Interviewer: This site mixes exposed aromatic and aliphatic side chains with several acidic ones, so a binder has to cover greasy surface without stranding charges away from water. The target is a heme biosynthesis enzyme from Cytophagales, or possibly one domain of it.

Target sequence: METTNSRLTQLLSFYEEDPNDPFTLYALAMEYRPTDTGKARFFYEKLMAEHPEYVGTYYHAASLYLQLEEPELAQQAYQKGMQVSRQSGQLHAFSELQQAYNKMMGLDYEDD

Starting design, an 85-residue minibinder: SLKEEARNLIKQIKAQVKKIEKAFDSIKDPGHKYFAIHRVKRIKKILIEKKVAIAESNDEDELKRIVRKLDMYLQQLKILYEMIQ

Folding the sequences together gives this model.
């Protein structure tokens, strides 16, 4: 699996050089997402722990937690992402997170 | 020379930044959009610092590290551009 993607090889090399670079962590999480959800989870969680201000992480982390049947963690990630995006004035990111959170919690009123 | 190589990499990084900036409005994934905007801002600050360091350095080992870092930044921006397509 790891040998089928030259992007993954490059990203792992960057990670060895700077293990705390937020772009590298994000790109690794996205690259692992389709093939190794455990490693994707590791890199999203490292991002949230070490770079909590990076609003782009929370939507994808929450989506992964739902895929892994961890709705409490998904709720926490959406809530944190909404807090961060609101504090930084990123209205589009806030709206996307709020919509996903409302859907997960059954707070959006869909017609049948 | 190492200084010439570093300056050429900065030129390439600036060109790559312009490509990404032109794509900002078409990025639909909010995570990708945030990381693209944030990464471009970070790289611009790094380039200012690296230009000064390149101009003032007489240390070949320091210049080798700068060249290696600049190449890494360029490759990261190429990956970012692919991700936001």
């Amino acid at each position: 699996m790891e040998t089928t993607n030259s992007r993954l090889t490059q990203l792992l090399s960057f990670y060895e050089e700077d293990p705390n670079d937020p772009f590298t962590l994000y790109a690794l999480a996205m690259e692992y997402r389709p093939t190794d959800t455990g490693k994707a989870r590791f890199f999203y969680e490292k991002l949230m722990a070490e770079h909590p201000e990076y609003v782009g992480t929370y939507y994808h982390a929450a989506s992964l937690y739902l895929q892994l049947e961890e709705p409490e963690l998904a709720q926490q990630a959406y809530q944190k992402g909404m807090q961060v995006s609101r504090q930084s004035g990123q209205l589009h990111a806030f709206s996307e997170l709020q919509q996903a959170y409302n859907k997960m919690m059954g707070l959006d009123y869909e017609d049948d | 020379s190492l200084k010439e190589e570093a300056r050429n990499l900065i030129k390439q990084i600036k060109a790559q930044v312009k490509k990404i900036e032109k794509a900002f409005d078409s990025i639909k994934d909010p995570g990708h959009k945030y990381f693209a905007i944030h990464r471009v801002k970070r790289i611009k600050k790094i380039l200012i610092e690296k230009k000064v360091a390149i101009a003032e350095s007489n240390d070949e080992d320091e210049l080798k590290r700068i060249v290696r870092k600049l190449d890494m930044y360029l490759q990261q921006l190429k990956i970012l551009y692919e991700m936001i397509q």

How does the binder sit?

Designer: Helix 2 and the loop before it lie along the target's Tyr26, Tyr54 and His60, while helix 3 runs across its Phe14 and Phe23. Every structure and outcome here is a computational prediction, with no assay behind it.

Interviewer: Is M83V, in helix 3, an improvement or a regression over the starting design?

Designer: A predicted regression. The binder's Met83 lies against the target's Phe23, Tyr26, Ala27 and Met30, whereas valine only grazes target Arg7. A short, branched side chain probably cannot reach that hydrophobic patch. Methionine stays.

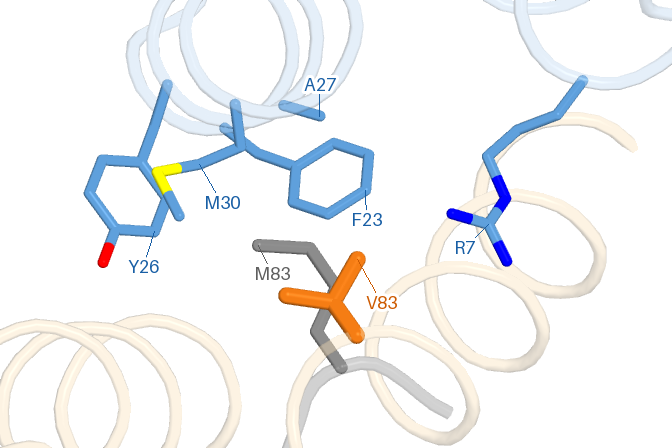
M83V near target Arg7, Phe23, Tyr26, Ala27 and Met30, with the old side chain gray, the new one orange and target residues blue. In every panel, a dashed line is a polar contact in that particular model; the text counts only contacts that most of the models share.

Interviewer: Is Q76L, also in helix 3, harmful or helpful to the complex?

Designer: Helpful, by prediction. Glutamine and leucine both touch the target's Phe14 and Phe23, but leucine presumably suits those rings better because it brings no polar amide to bury. Elsewhere, binder Tyr34 trades target Glu53 and Tyr54 for His92, Ala93 and Glu96, and binder Asp29 loses its hydrogen bond to target His60, so the effect may not be purely local. This variant becomes the current lead.

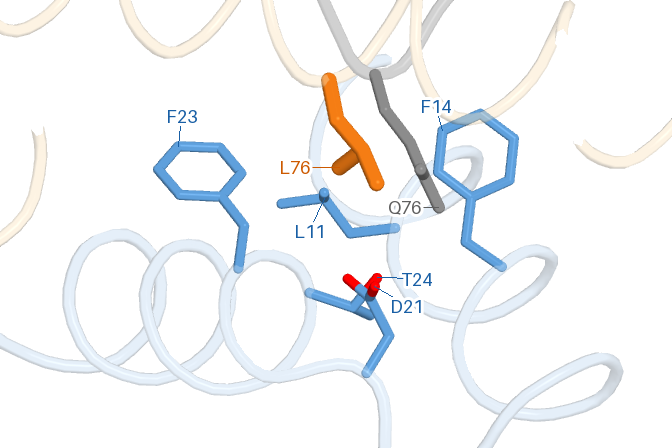
Q76L with target Leu11, Phe14, Asp21, Phe23 and Thr24.

Interviewer: Assume F35L is introduced in helix 2. Is binding predicted to drop?

Designer: Yes, it is predicted to drop sharply. The binder's Phe35 nestles among the target's Phe23, Tyr26, Leu47 and Tyr54. Leucine keeps the aromatic neighbours but misses Leu47, and a few other helix 2 contacts fall away. It probably fills the hollow less well with nothing to compensate, so phenylalanine remains.

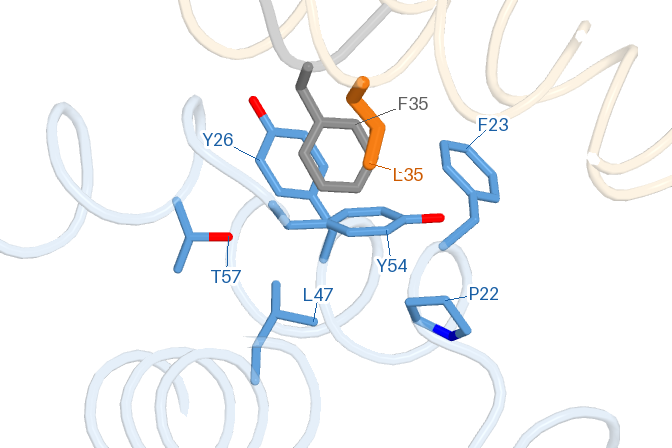
F35L among target Pro22, Phe23, Tyr26, Leu47, Tyr54 and Thr57.

Interviewer: Is the P30K variant, near the start of helix 2, expected to keep, gain or lose binding?

Designer: It is expected to gain. Lysine retains proline's contacts with the target's Tyr59 and Glu96 and adds a salt bridge to that glutamate. The bond from binder Asp29 to target His60 also returns. Either could contribute, though neither is established as the cause. The current lead now carries Q76L and P30K.

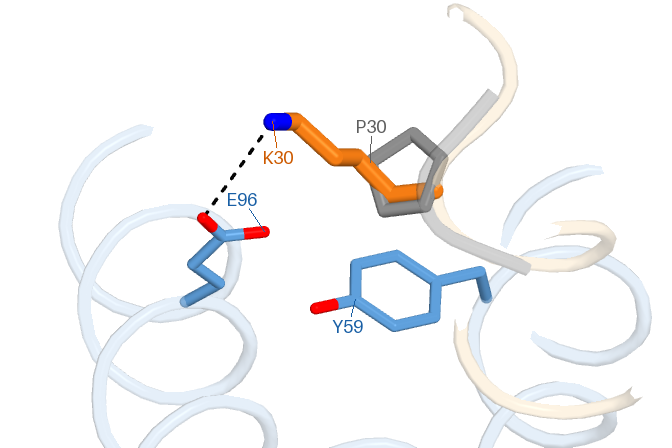
P30K beside target Tyr59 and Glu96.

Interviewer: What verdict would you give H38G, in helix 2?

Designer: Unfavourable; modelled binding goes down. The binder's His38 rests on the target's Glu53 and Tyr54, and glycine leaves only a faint touch on Tyr54. Binder Phe35 also slips off target Pro22 and Leu47. Lost packing is a likely cause, and glycine's flexibility may weaken the helix too. Histidine is kept.

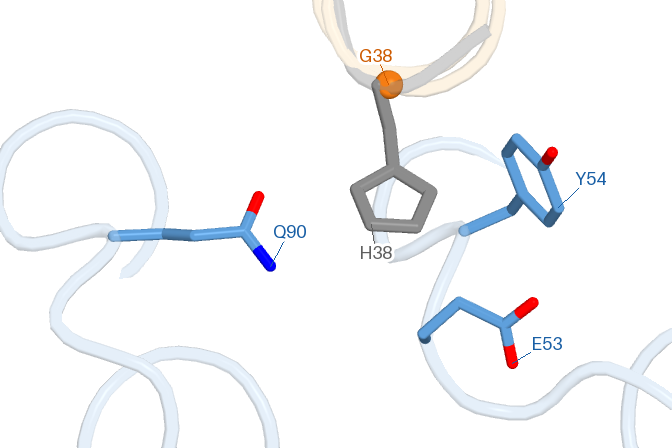
H38G near target Glu53, Tyr54 and Gln90.

Interviewer: Does K51N, further along helix 2, leave binding unchanged?

Designer: Yes, essentially unchanged in the prediction. Neither lysine nor asparagine makes lasting contact with the target here, which probably explains why removing the charge matters so little. The edit is not adopted.

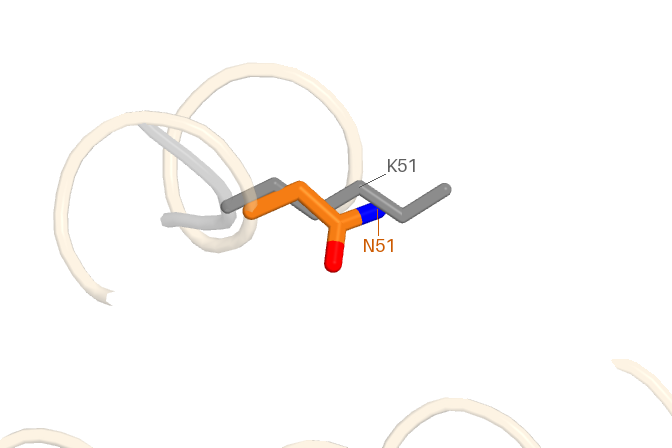
K51N, with no target residue close enough to be drawn.

Interviewer: Is I79W, in helix 3, an improvement or a regression over the current lead?

Designer: Neither; it is predicted to perform on par. The binder's Ile79 touches the target's Arg7 and Phe23. Tryptophan extends this to Tyr26, Ala27 and Met30, and hydrogen bonds to target Glu31. Meanwhile, binder Asp29 and Gly31 lose their bonds to target His60 and Tyr26, so gains and losses may cancel. Isoleucine stays.

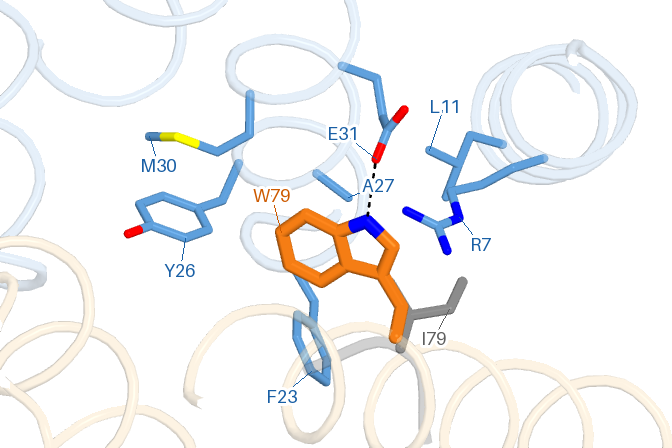
I79W with target Arg7, Leu11, Phe23, Tyr26, Ala27, Met30 and Glu31.

Interviewer: With Lys30 now in the binder, is F35L harmful or helpful?

Designer: Harmful, the prediction says, though less severely than before. Phenylalanine here contacts the target's Pro22, Phe23, Tyr26, Leu47 and Tyr54, and leucine holds only the two tyrosines. The backbone bond from binder Gly31 to target Tyr26 also goes. Matching the ring's hydrophobic character seems insufficient without its reach, and the current lead stands.

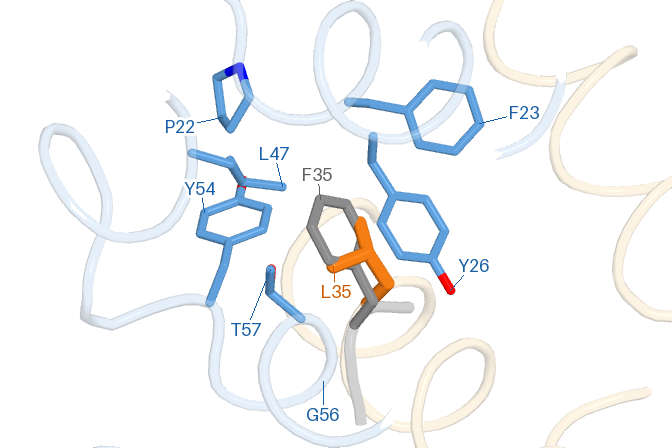
F35L with target Pro22, Phe23, Tyr26, Leu47, Tyr54, Gly56 and Thr57.

Interviewer: Suppose helix 2 receives R42Y. Is binding predicted to drop?

Designer: No, it is predicted to stay level. The binder's Arg42 leans on the target's Tyr54, while tyrosine merely brushes it. That contact appears to contribute little, and offering a ring does not produce a useful stack. Arginine remains.

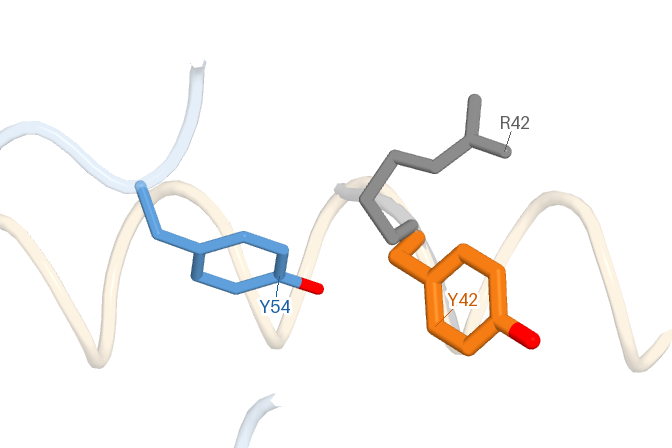
R42Y next to target Tyr54.

Interviewer: Should the R68H variant, in helix 3, keep, gain or lose binding?

Designer: It is expected to keep it. The binder's Arg68 forms a salt bridge with the target's Glu17. Histidine still lies against that residue but makes a hydrogen bond instead. The full positive charge seems dispensable, and the current lead is unaltered.

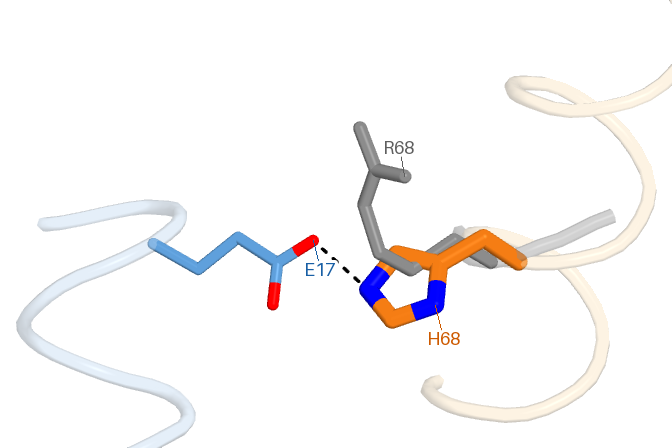
R68H facing target Glu17.

Interviewer: What is the verdict on F35N, back in helix 2?

Designer: Neutral; computed binding is flat. Asparagine gives up the ring's contacts with the target's Pro22, Phe23 and Leu47 but stays against Tyr26 and Tyr54. It also hydrogen bonds to target Thr57 and the backbone of Gly56, while its own backbone bonds to Tyr54. These polar links plausibly repay the lost packing, which leucine's side chain cannot do. With no net gain, the binder keeps Phe35.

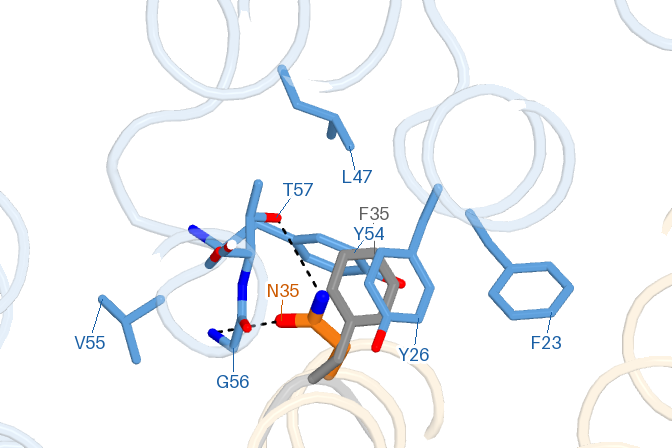
F35N among target Phe23, Tyr26, Leu47, Tyr54, Val55, Gly56 and Thr57.

Interviewer: Does R39Y, one helical turn along, leave binding unchanged?

Designer: No, predicted binding goes up. The binder's Arg39 makes a salt bridge with the target's Asp21 and touches Phe23 and Tyr54. Tyrosine replaces the bridge with a hydrogen bond, keeps both aromatic neighbours, and adds packing against Asp21 and Pro22. Its ring probably suits the nonpolar surface while its hydroxyl serves the acid. Binder His32 also gains contact with target His60. R39Y joins Q76L and P30K in the current lead.

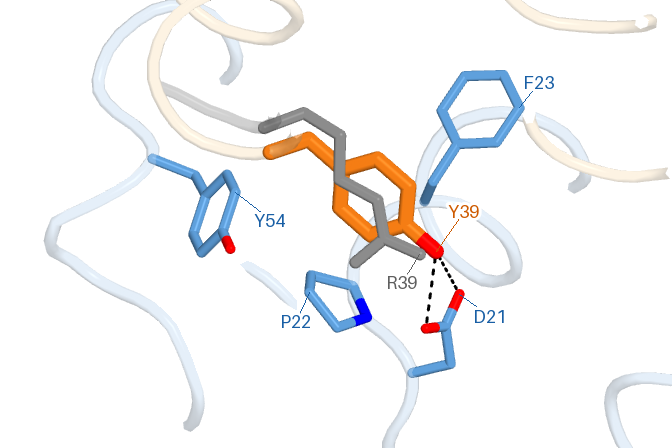
R39Y with target Asp21, Pro22, Phe23 and Tyr54.

Interviewer: Is M72F, in helix 3, a step forward or back?

Designer: Neither; the two are predicted to be on par. The binder's Met72 covers the target's Phe14, Glu17 and Asp18. Phenylalanine adds target Asp21, while a couple of contacts elsewhere lapse. Since most of these neighbours are acidic, a larger hydrophobic group may have little to gain. Methionine is retained.

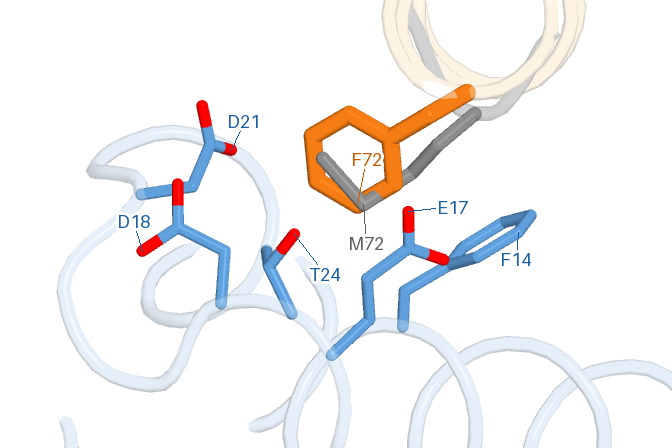
M72F beside target Phe14, Glu17, Asp18, Asp21 and Thr24.

Interviewer: Is R68V, in the same helix, harmful or helpful?

Designer: Neither; it is modelled as roughly neutral. Valine loses the salt bridge and hardly reaches the target's Glu17. Together with the histidine variant, this suggests the pairing is worth little, perhaps because water competes well for both charges. The binder keeps Arg68.

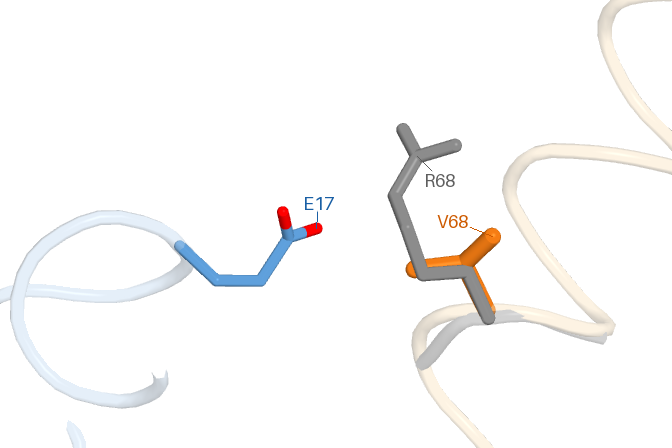
R68V facing target Glu17.

Interviewer: Assume D29R is made in the loop before helix 2. Is binding predicted to fall?

Designer: Yes, it is predicted to fall. The binder's Asp29 hydrogen bonds to the target's His60, which arginine scarcely contacts, and binder His32 loses its hold on His60 too. A short acceptor probably fits here better than a long, positive donor. The bond alone may not explain it, since Q76L and I79W lose it without a net predicted penalty. Aspartate stays.

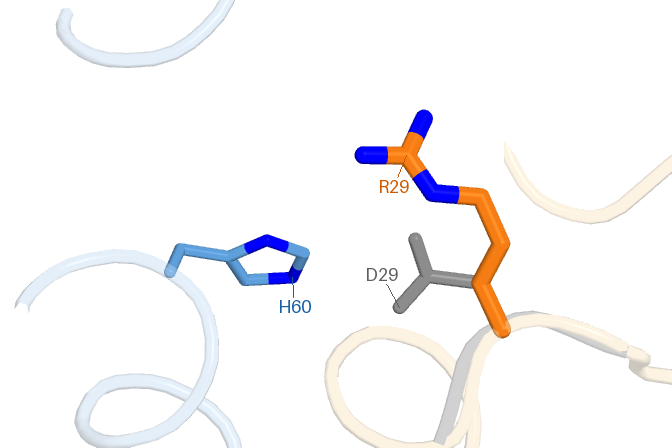
D29R near target His60.

Interviewer: Is the K30P variant, restoring the original helix 2 residue, expected to keep, gain or lose binding?

Designer: It is expected to keep it. Proline still touches the target's Tyr59 and Glu96, although the salt bridge disappears, as does the hydrogen bond from binder Tyr34 to Glu96. Lysine's earlier advantage may therefore depend on the surrounding sequence, which now includes Tyr39. The contacts do not explain the difference. The current lead retains Lys30.

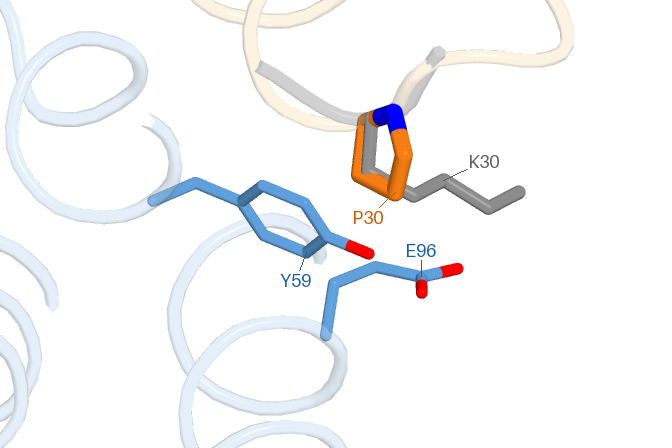
K30P beside target Tyr59 and Glu96.

Interviewer: What verdict would you give I79Y, in helix 3?

Designer: Neutral; predicted binding holds steady. Tyrosine preserves isoleucine's contacts with the target's Arg7, Leu11 and Phe23, adds Ala27, and hydrogen bonds to Glu31. However, binder Met83 loses target Ala27 and binder Leu76 loses target Thr24. As with tryptophan, the larger ring seems to redistribute contacts without improving the fit. Isoleucine remains.

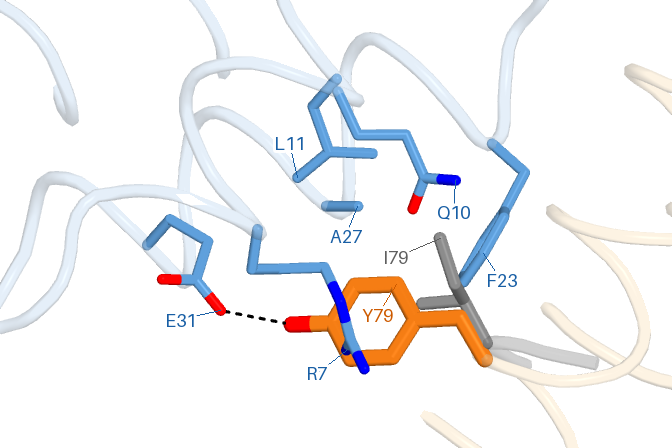
I79Y with target Arg7, Gln10, Leu11, Phe23, Ala27 and Glu31.

Interviewer: Which design comes out best overall?

Designer: The one carrying Q76L, P30K and R39Y. It is predicted to bind far better than the start, and its interface is modelled with confidence.

Final sequence: SLKEEARNLIKQIKAQVKKIEKAFDSIKDKGHKYFAIHYVKRIKKILIEKKVAIAESNDEDELKRIVRKLDMYLQLLKILYEMIQ

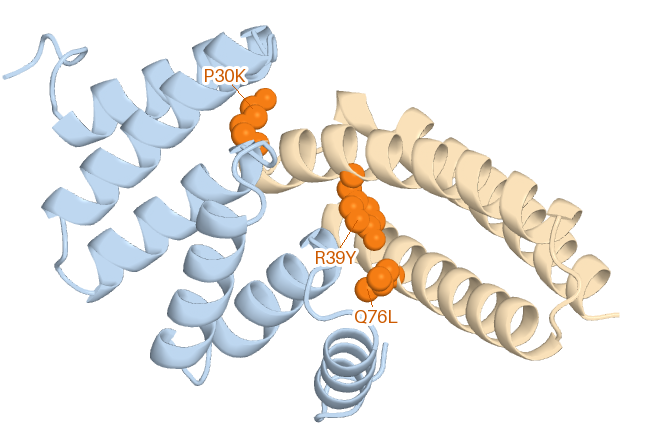
The whole final complex, with the target pale blue, the binder pale orange and side chains that differ from the start as orange spheres.

Interviewer: What does this target want from a binder?

Designer: The predictions favour well-fitted cover for the target's Phe14, Phe23, Tyr26 and Tyr54. On binder helix 3, that means leucine at 76 and a long hydrophobic side chain such as methionine at 83. On helix 2, it means tyrosine at 39, to combine packing with a bond to target Asp21, histidine at 38, and phenylalanine at 35, where asparagine offers a comparable polar alternative.

At the edge, they favour aspartate at binder position 29, facing target His60. Lysine at 30 suits target Glu96, though proline does about as well in the final sequence. Binder positions 42, 51, 68, 72 and 79 tolerate the substitutions tried, with no predicted reward for extra aromatic bulk. The edits to avoid are those that withdraw contact and offer little in return: valine at 83, leucine at 35, glycine at 38 and arginine at 29.